# Reading a Nanobody Interface on Ribosomal Protein eL30, One Mutation at a Time

The target is eL30, a protein of the large ribosomal subunit, from Candidatus Helarchaeota archaeon; the chain used here may be one domain of it.

Target sequence: MIDVDNAIKIALKTGTVQIGSKKSINLVKNDQGKLVIVANNCPKDILEELRANSKFSDIKIYQYKGSNWDLGFLCGKPFMISTLVVLDPGDSDILKLQEESSN

The site combines strand residues Gln18 and Ile19, a helix carrying Lys22, Lys23, Ile25 and Lys29, a second helical stretch with Asp45, Ile46 and Glu49, and loops that include Pro43, Pro78, Phe79 and Met80. It is therefore part greasy, part positively charged and part acidic.

The binder is a nanobody of 122 residues, which meets this surface mostly through its three CDR loops.

Starting binder sequence: QVQLVESGGGLVQAGASLRLSCAASGSISSDDIEIMGWYRQAPGKQRELVAAIENILGSTNYADSVKGRFTISRDRAKNMVYLQMNSLKPEDTAVYYCNFAYFRRGEFEASWGQGTQVTVSS

Modelled complex:
Amino acid sequence: MIDVDNAIKIALKTGTVQIGSKKSINLVKNDQGKLVIVANNCPKDILEELRANSKFSDIKIYQYKGSNWDLGFLCGKPFMISTLVVLDPGDSDILKLQEESSN
Amino acid sequence: QVQLVESGGGLVQAGASLRLSCAASGSISSDDIEIMGWYRQAPGKQRELVAAIENILGSTNYADSVKGRFTISRDRAKNMVYLQMNSLKPEDTAVYYCNFAYFRRGEFEASWGQGTQVTVSS
Repeated sequence: MIDVDNAIKIALKTGTVQIGSKKSINLVKNDQGKLVIVANNCPKDILEELRANSKFSDIKIYQYKGSNWDLGFLCGKPFMISTLVVLDPGDSDILKLQEESSN
Repeated sequence: QVQLVESGGGLVQAGASLRLSCAASGSISSDDIEIMGWYRQAPGKQRELVAAIENILGSTNYADSVKGRFTISRDRAKNMVYLQMNSLKPEDTAVYYCNFAYFRRGEFEASWGQGTQVTVSS
């Protein structure tokens, strides 16, 4: 059982994480990244775009339990974050969430 | 850096409408803007989300208290965001702030406007 908030923080500090819905969609479109994390209230249009672009890839989508406001705060940003992509987990165990994720 | 200029606030009676505008000044490409939003802060309360629009697809989020009455929109060519506020209530009285989050020099930054007062009388 993993502490998702802590895993995201460690990935941000020691790995490579791209925040932002535009950049996340582009990464998924190019089959880049290992895990997409979406906020619980990520707009449907954005989620559908991510799913449409990931259906033939190995990139899984994990739904975070918090809002995009909570996810922005977790990432130390003064704005909402609906989507982020883990490119390199660093020292985190964030990729264990792939087992709880879908395309 | 990027400066935001809000306009459109004022004093109105309950049931009236107002339209807020926010323009970004400075060198920023529309393609680098991630999300634009309106927040408000009433006296003695914390700043709260009113509405946000994600620039890539135009997807919106609204606070429950304004759903159906307020509409957020943007003009990508002008780097502007708008808030149409219909059926205004006294509880909508607050300072309204716009916020732009944008990508610059390899990372995301945010700017806040100075705020515009909206006062709704009975």

Structures and effects on binding alike are computed, by scoring modelled interfaces, and nothing here was measured. Each round mutates the reference, meaning the best design so far.

## 1. CDR1 and CDR2 together

What happens when Asp31His + Glu34Pro in CDR1 join Leu57Ile + Ser59Gly in CDR2? The mutant is inferior by the score, and the starting design remains the reference. Asp31 had a salt bridge to the target's Lys22, and Glu34 a side-chain hydrogen bond to the backbone of the target's Ser21. In the new model, which adopts a different pose, His31 and Ile57 have no lasting contact, while Pro34 and Gly59 only graze Met80 and Trp69. Losing the negative charges near Lys22 probably hurts, but four mutations share the result.

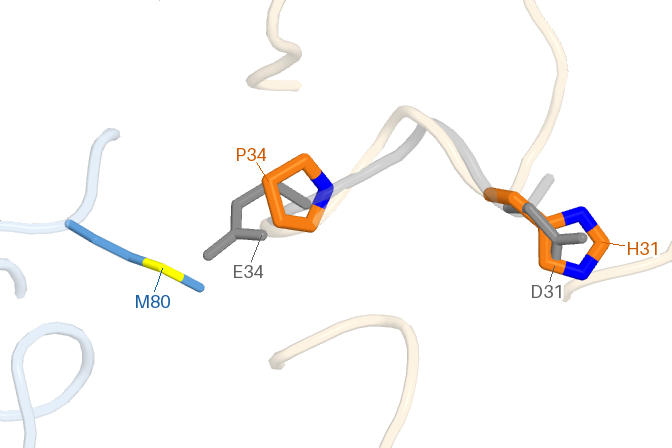
Close-up of Glu34Pro and Asp31His, with the old binder laid onto the new pose: old side chains gray, new ones orange, the target's Met80 blue. The close-ups each come from a single predicted structure, whose polar contacts are dashed; some don't hold up in repeat predictions, and the text doesn't count them.

## 2. One CDR2 residue, one CDR3 residue

How does the binder respond to Glu54His in CDR2 + Glu109Leu in CDR3? The modelled interaction gets far weaker, so the reference is unchanged. Glu54 had hydrogen-bonded to the target's Ser21 and Ser82 while resting against Pro43 and Ile46; Glu109 only brushed Phe79. The mutant's pose is too uncertain for its contacts to be read. The loss of Glu54's hydrogen bonds is a likely factor, though the pair was not separated.

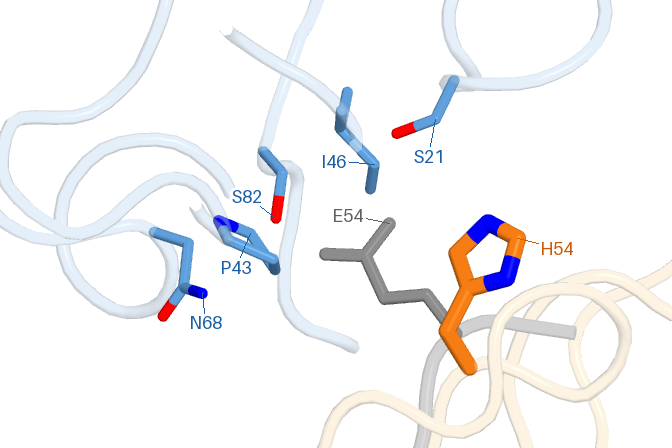
Close-up of Glu54His with the target's Ser21, Pro43, Ile46, Asn68 and Ser82.

## 3. Four positions across the loops

What do Ile35Gly + Met36Leu in CDR1, Leu57Gly in CDR2 and Arg104Val in CDR3 do together? By the score the result is far inferior, and the reference stays. Ile35 had covered the target's Met80, and Leu57 had sat against Asp45 and Ile46, whereas Met36 and Arg104 had no steady contact. Glycine has no side chain to fill such places, which may explain part of the loss. The new pose cannot be trusted in detail.

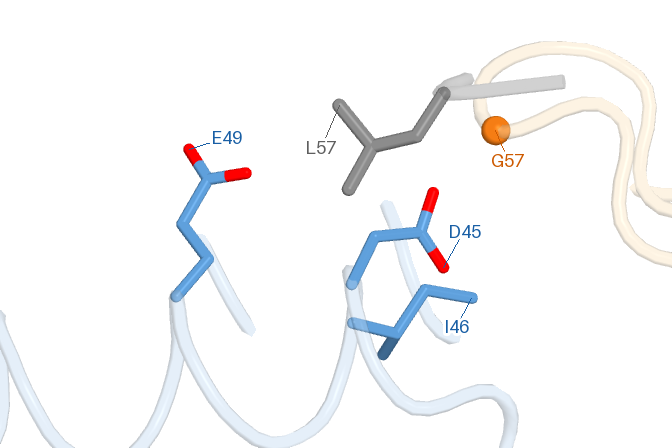
Close-up of Leu57Gly with the target's Asp45, Ile46 and Glu49.

## 4. Two residues in CDR3

Can CDR3 take Asn99Arg + Phe108Leu? The modelled interaction becomes far weaker, and the reference is kept. Phe108 had lain across the target's Ile19, Gly20, Lys23 and Phe79, while Asn99 made only light contact with Pro78 and Phe79. Leucine is greasy but lacks the aromatic ring, a plausible cost beside Phe79. Arg99 may matter as well, and no reliable pose shows which counts more.

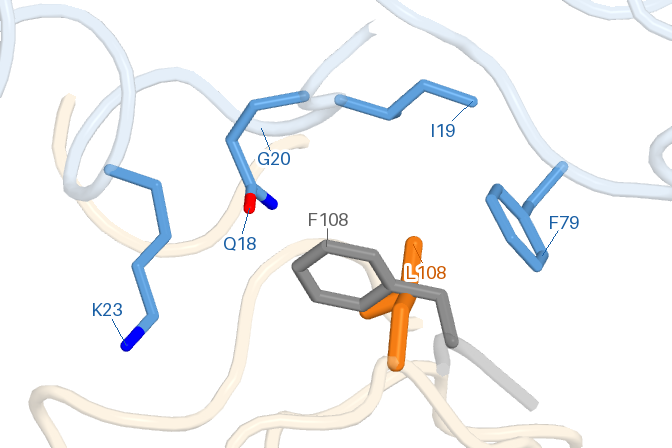
Close-up of Phe108Leu with the target's Gln18, Ile19, Gly20, Lys23 and Phe79.

## 5. CDR2 with another change at 108

What follows from Ala52Asn + Ile56Val + Leu57Ile in CDR2 and Phe108Met in CDR3? Again the mutant is far inferior by the score, leaving the reference in place. Ile56 had touched the target's Lys22, Leu57 had touched Asp45 and Ile46, and Ala52 had skimmed Met80. Phe108 had the broadest contact of the four, so losing its ring is a reasonable suspect. The model gives no dependable new contacts to test that.

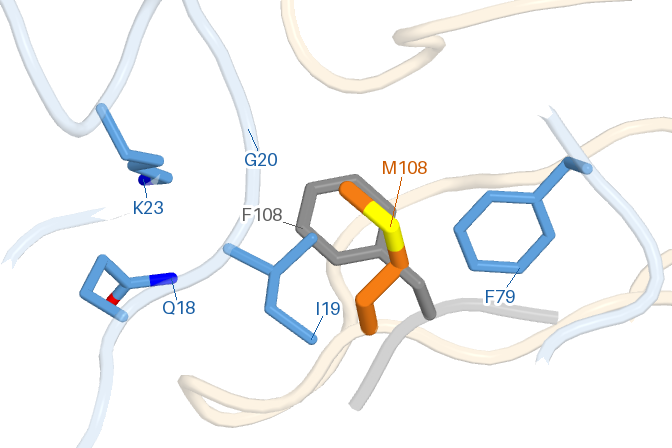
Close-up of Phe108Met with the target's Gln18, Ile19, Gly20, Lys23 and Phe79.

## 6. Polarity exchanged in all three loops

How does the design fare with Ile35Thr in CDR1, Ala52Phe + Glu54Leu in CDR2 and Phe103Glu in CDR3? Far worse: the predicted interaction weakens sharply, and the reference does not move. Ile35 had rested on the target's Met80, and Phe103 on Lys23. Leu54 cannot replace the hydrogen bonds Glu54 made to Ser21 and Ser82, which probably contributes. The blame cannot be divided, since the mutant's placement is unclear.

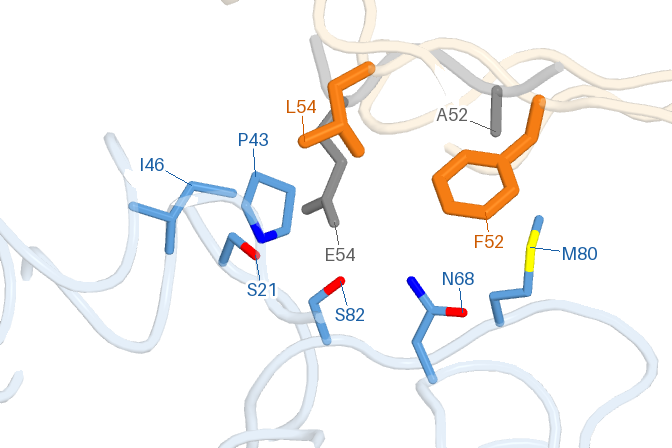
Close-up of Glu54Leu and Ala52Phe with the target's Ser21, Pro43, Ile46, Asn68, Met80 and Ser82.

## 7. A single change at 56

What does Ile56Tyr, alone in CDR2, do? The mutant is superior by the score and becomes the reference. Ile56 touched only the target's Lys22; Tyr56 covers both Lys22 and Ile25. The larger aromatic side chain likely gains by reaching that extra greasy neighbor, even though Glu54 no longer touches Pro43.

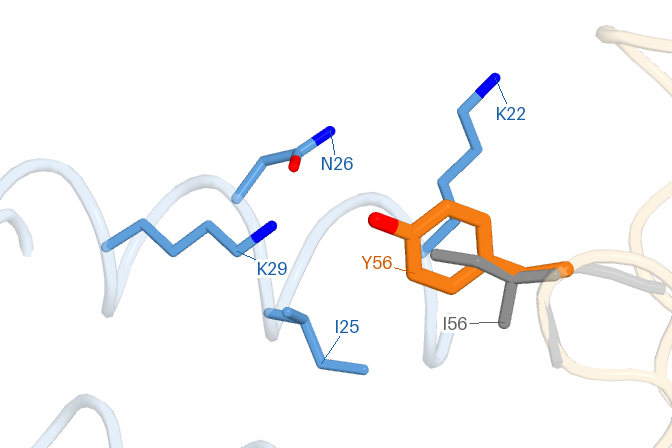
Close-up of Ile56Tyr with the target's Lys22, Ile25, Asn26 and Lys29.

## 8. Positions 35 and 55

What changes with Ile35Asn in CDR1 + Asn55Asp in CDR2? The modelled interaction gets stronger, and this pair is carried forward. Asn35 still rests on the target's Met80 and adds a side-chain hydrogen bond to its backbone. Asn55 had no steady partner, whereas Asp55 forms a salt bridge with Lys22, a natural match of opposite charges. Elsewhere, Tyr56 gains a hydrogen bond to Glu49, while Leu57 loses Ile46. The two mutations came together, so neither earns the credit alone.

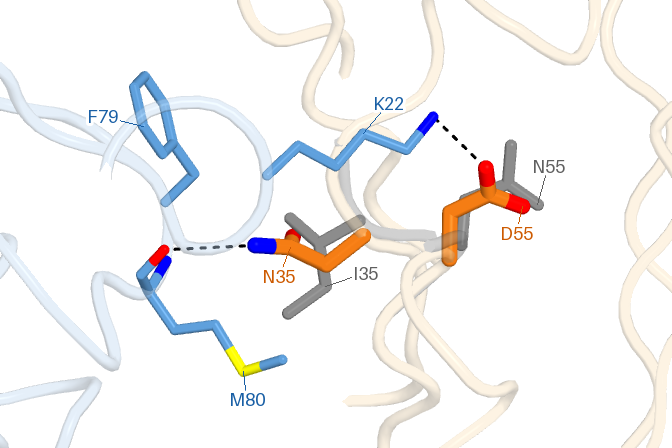
Close-up of Ile35Asn and Asn55Asp with the target's Lys22, Phe79 and Met80.

## 9. Position 34 on its own

What does Glu34Pro do in CDR1 with nothing else altered? It is far inferior by the score, and the reference from round 8 stands. Glu34 had touched the target's Gly20 and hydrogen-bonded through its side chain to the backbone of Ser21. Proline's side chain cannot form that bond, a likely part of the cost. This time the loss belongs to one mutation, although the resulting pose is unreliable.

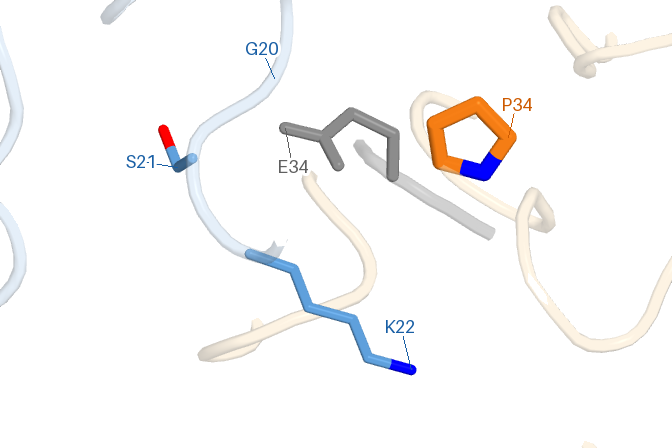
Close-up of Glu34Pro with the target's Gly20, Ser21 and Lys22.

## 10. A longer amide at 35

Does the interface accommodate Asn35Gln in CDR1 + Ile53Thr in CDR2? The modelled interaction gets far weaker, so the reference holds. Yet Gln35 keeps both the contact with the target's Met80 and the hydrogen bond to its backbone. Ile53 had only grazed Met80, and Thr53 does not reach it steadily. Nearby, Glu54 loses Met80, Asn61 loses Pro43, and Asn99 loses a hydrogen bond to the backbone of Pro78. These changes do not clearly explain so large a drop.

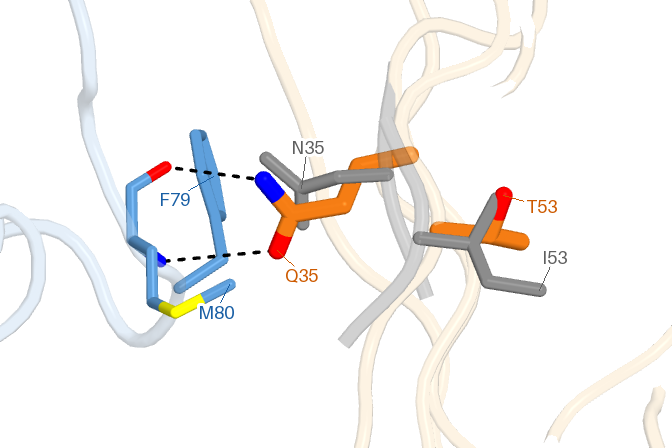
Close-up of Asn35Gln and Ile53Thr with the target's Phe79 and Met80.

## 11. New charges at 56 and 101

What is the effect of Tyr56Arg in CDR2 + Ala101Asp in CDR3? The mutant scores far below the reference, which is retained. Tyr56 had contacted the target's Lys22, Ile25 and Glu49, and Ala101 had rested on Phe79. Arginine brings a positive charge close to Lys22, where repulsion is a fair guess. Asp101 could be equally responsible, and the pose is too doubtful to decide.

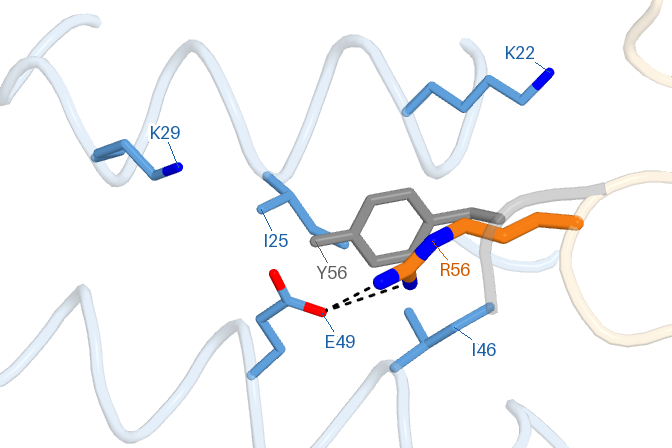
Close-up of Tyr56Arg with the target's Lys22, Ile25, Lys29, Ile46 and Glu49.

## 12. Position 55 without its charge

How much does Asp55Thr in CDR2 matter? By the score it is level with the reference, which is therefore not replaced. Thr55 loses the salt bridge to the target's Lys22 and finds no steady contact. Meanwhile Tyr56 trades its hydrogen bond to Glu49 for one to Lys29, and Leu57 regains Ile46. Those gains may offset the lost charge pairing.

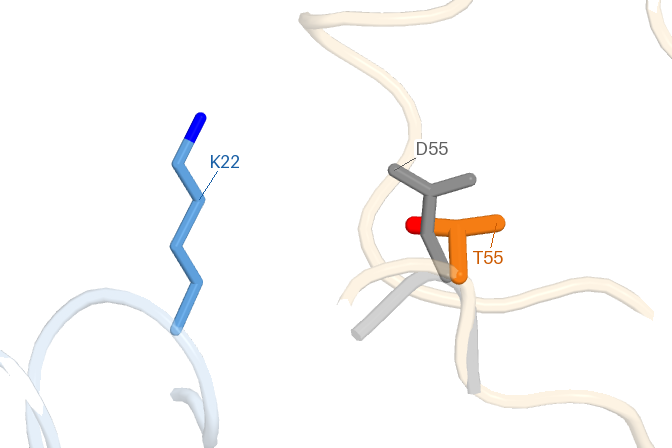
Close-up of Asp55Thr with the target's Lys22.

## 13. Two residues in CDR2, two in CDR3

What do Leu57Phe + Ser59Asp in CDR2 and Phe103Tyr + Phe108Val in CDR3 achieve together? The combination is superior by the score and becomes the new reference. Phe57 spans the target's Asp45, Ile46 and Glu49, where Leu57 touched only Asp45. Tyr103 adds side-chain hydrogen bonds to the backbone of Lys22 and Lys23, a plausible benefit of its hydroxyl group. Val108 keeps Ile19 and Phe79 but gives up Lys23. Asp59 looks less comfortable, its negative charge lying near Asp45. The gain belongs to the set, not to any one member.

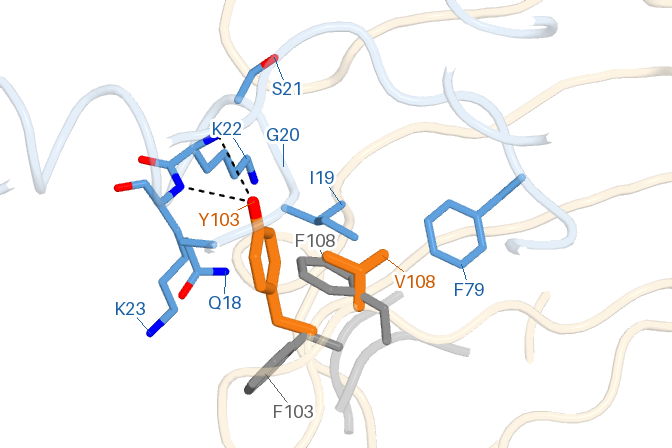
Close-up of Phe108Val and Phe103Tyr with the target's Gln18, Ile19, Gly20, Ser21, Lys22, Lys23 and Phe79.

## 14. Greasy for polar at 33 and 108

What comes of Ile33Ser in CDR1 + Val108Thr in CDR3? The predicted interaction weakens greatly, and the round 13 design stays as the reference. Ile33 had offered a backbone hydrogen bond to the target's Lys22, and Val108 had sat against Ile19 and Phe79. Threonine is close to valine in size but more polar, which may suit that greasy patch less. With no trustworthy pose, the share of each mutation remains open.

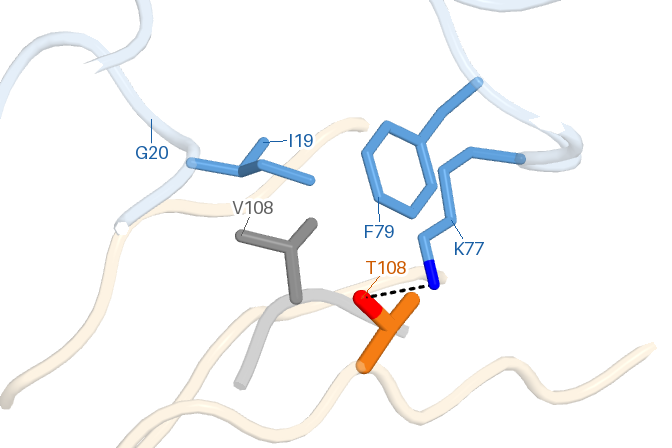
Close-up of Val108Thr with the target's Ile19, Gly20, Lys77 and Phe79.

## 15. Smaller side chains at 35 and 57

What if Asn35Gly in CDR1 is paired with Phe57Ser in CDR2? The pair is far inferior by the score, and the reference survives. Gly35 loses both its contact with the target's Met80 and the hydrogen bond to its backbone. Ser57 touches Pro43 and Ile46 but no longer Asp45 or Glu49. Tyr103 also gives up its contacts with Lys22. The lost side-chain bulk probably matters, without showing which position matters more.

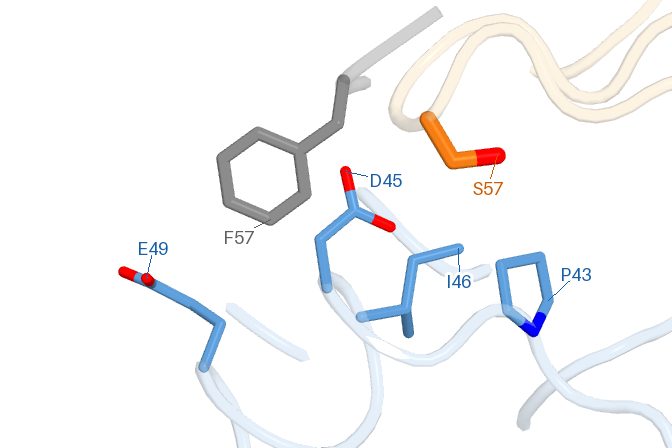
Close-up of Phe57Ser with the target's Pro43, Asp45, Ile46 and Glu49.

## 16. Position 55 again

How does Asp55Asn, a single mutation in CDR2, compare? It is inferior by the score, so the reference is kept. Asn55 has no steady contact, and the salt bridge to the target's Lys22 disappears; removing the negative charge is the likeliest cause. Backbone hydrogen bonds from Ile33 to Lys22 and from Gly106 to Gln18 also vanish, while Asp59 and Asn61 gain bonds that do not make up the difference.

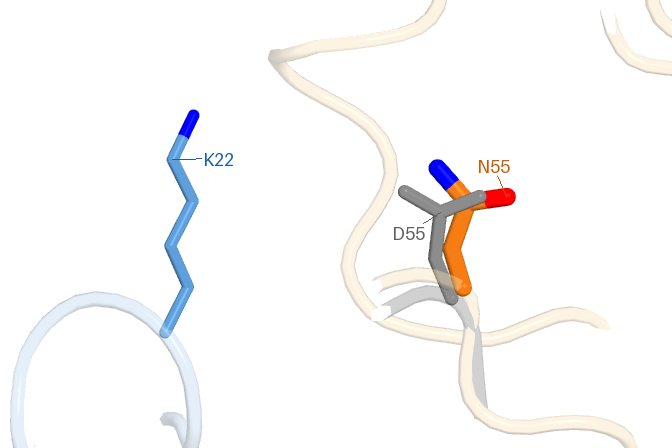
Close-up of Asp55Asn with the target's Lys22.

## The design that remains

The best design overall is the one from round 13, predicted to be far superior to the start. It carries Ile35Asn + Asn55Asp + Ile56Tyr + Leu57Phe + Ser59Asp + Phe103Tyr + Phe108Val.

Final binder sequence: QVQLVESGGGLVQAGASLRLSCAASGSISSDDIENMGWYRQAPGKQRELVAAIEDYFGDTNYADSVKGRFTISRDRAKNMVYLQMNSLKPEDTAVYYCNFAYYRRGEVEASWGQGTQVTVSS

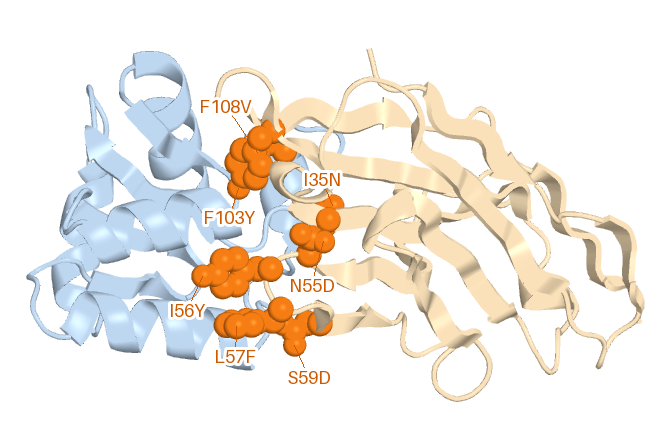
The whole final complex, target pale blue and binder pale orange, with the side chains that differ from the start as orange spheres.

## What this target wants from a binder

The predictions favor a binder that answers the target's Lys22 with negative charge and covers its greasy patches with well-fitted side chains. The clearest evidence comes from single mutations. Position 34 favors glutamate, and proline there is best avoided. Position 56 favors tyrosine over isoleucine, beside Lys22 and Ile25. Position 55 favors aspartate over asparagine, but threonine once matched it in an earlier reference, so the salt bridge is helpful rather than indispensable.

Other lessons rest on combinations and deserve more caution. Glutamate at 54 is worth keeping, since both rounds that replaced it fell far behind. Asparagine at 35 suits Met80, while glycine, threonine and glutamine all appeared in losing sets. Phenylalanine at 57 and tyrosine at 103 arrived in a winning set, with broader contacts on the Asp45 to Glu49 helix and on the two lysines. Position 108 needs a greasy side chain against Ile19 and Phe79, yet greasiness alone is not enough: valine came with a gain, leucine and methionine with losses.

What the predictions advise against is an added positive charge facing Lys22 and lost side-chain bulk at 35 and 57. Aspartate at 59, close to Asp45, remains a doubtful passenger that would merit testing alone.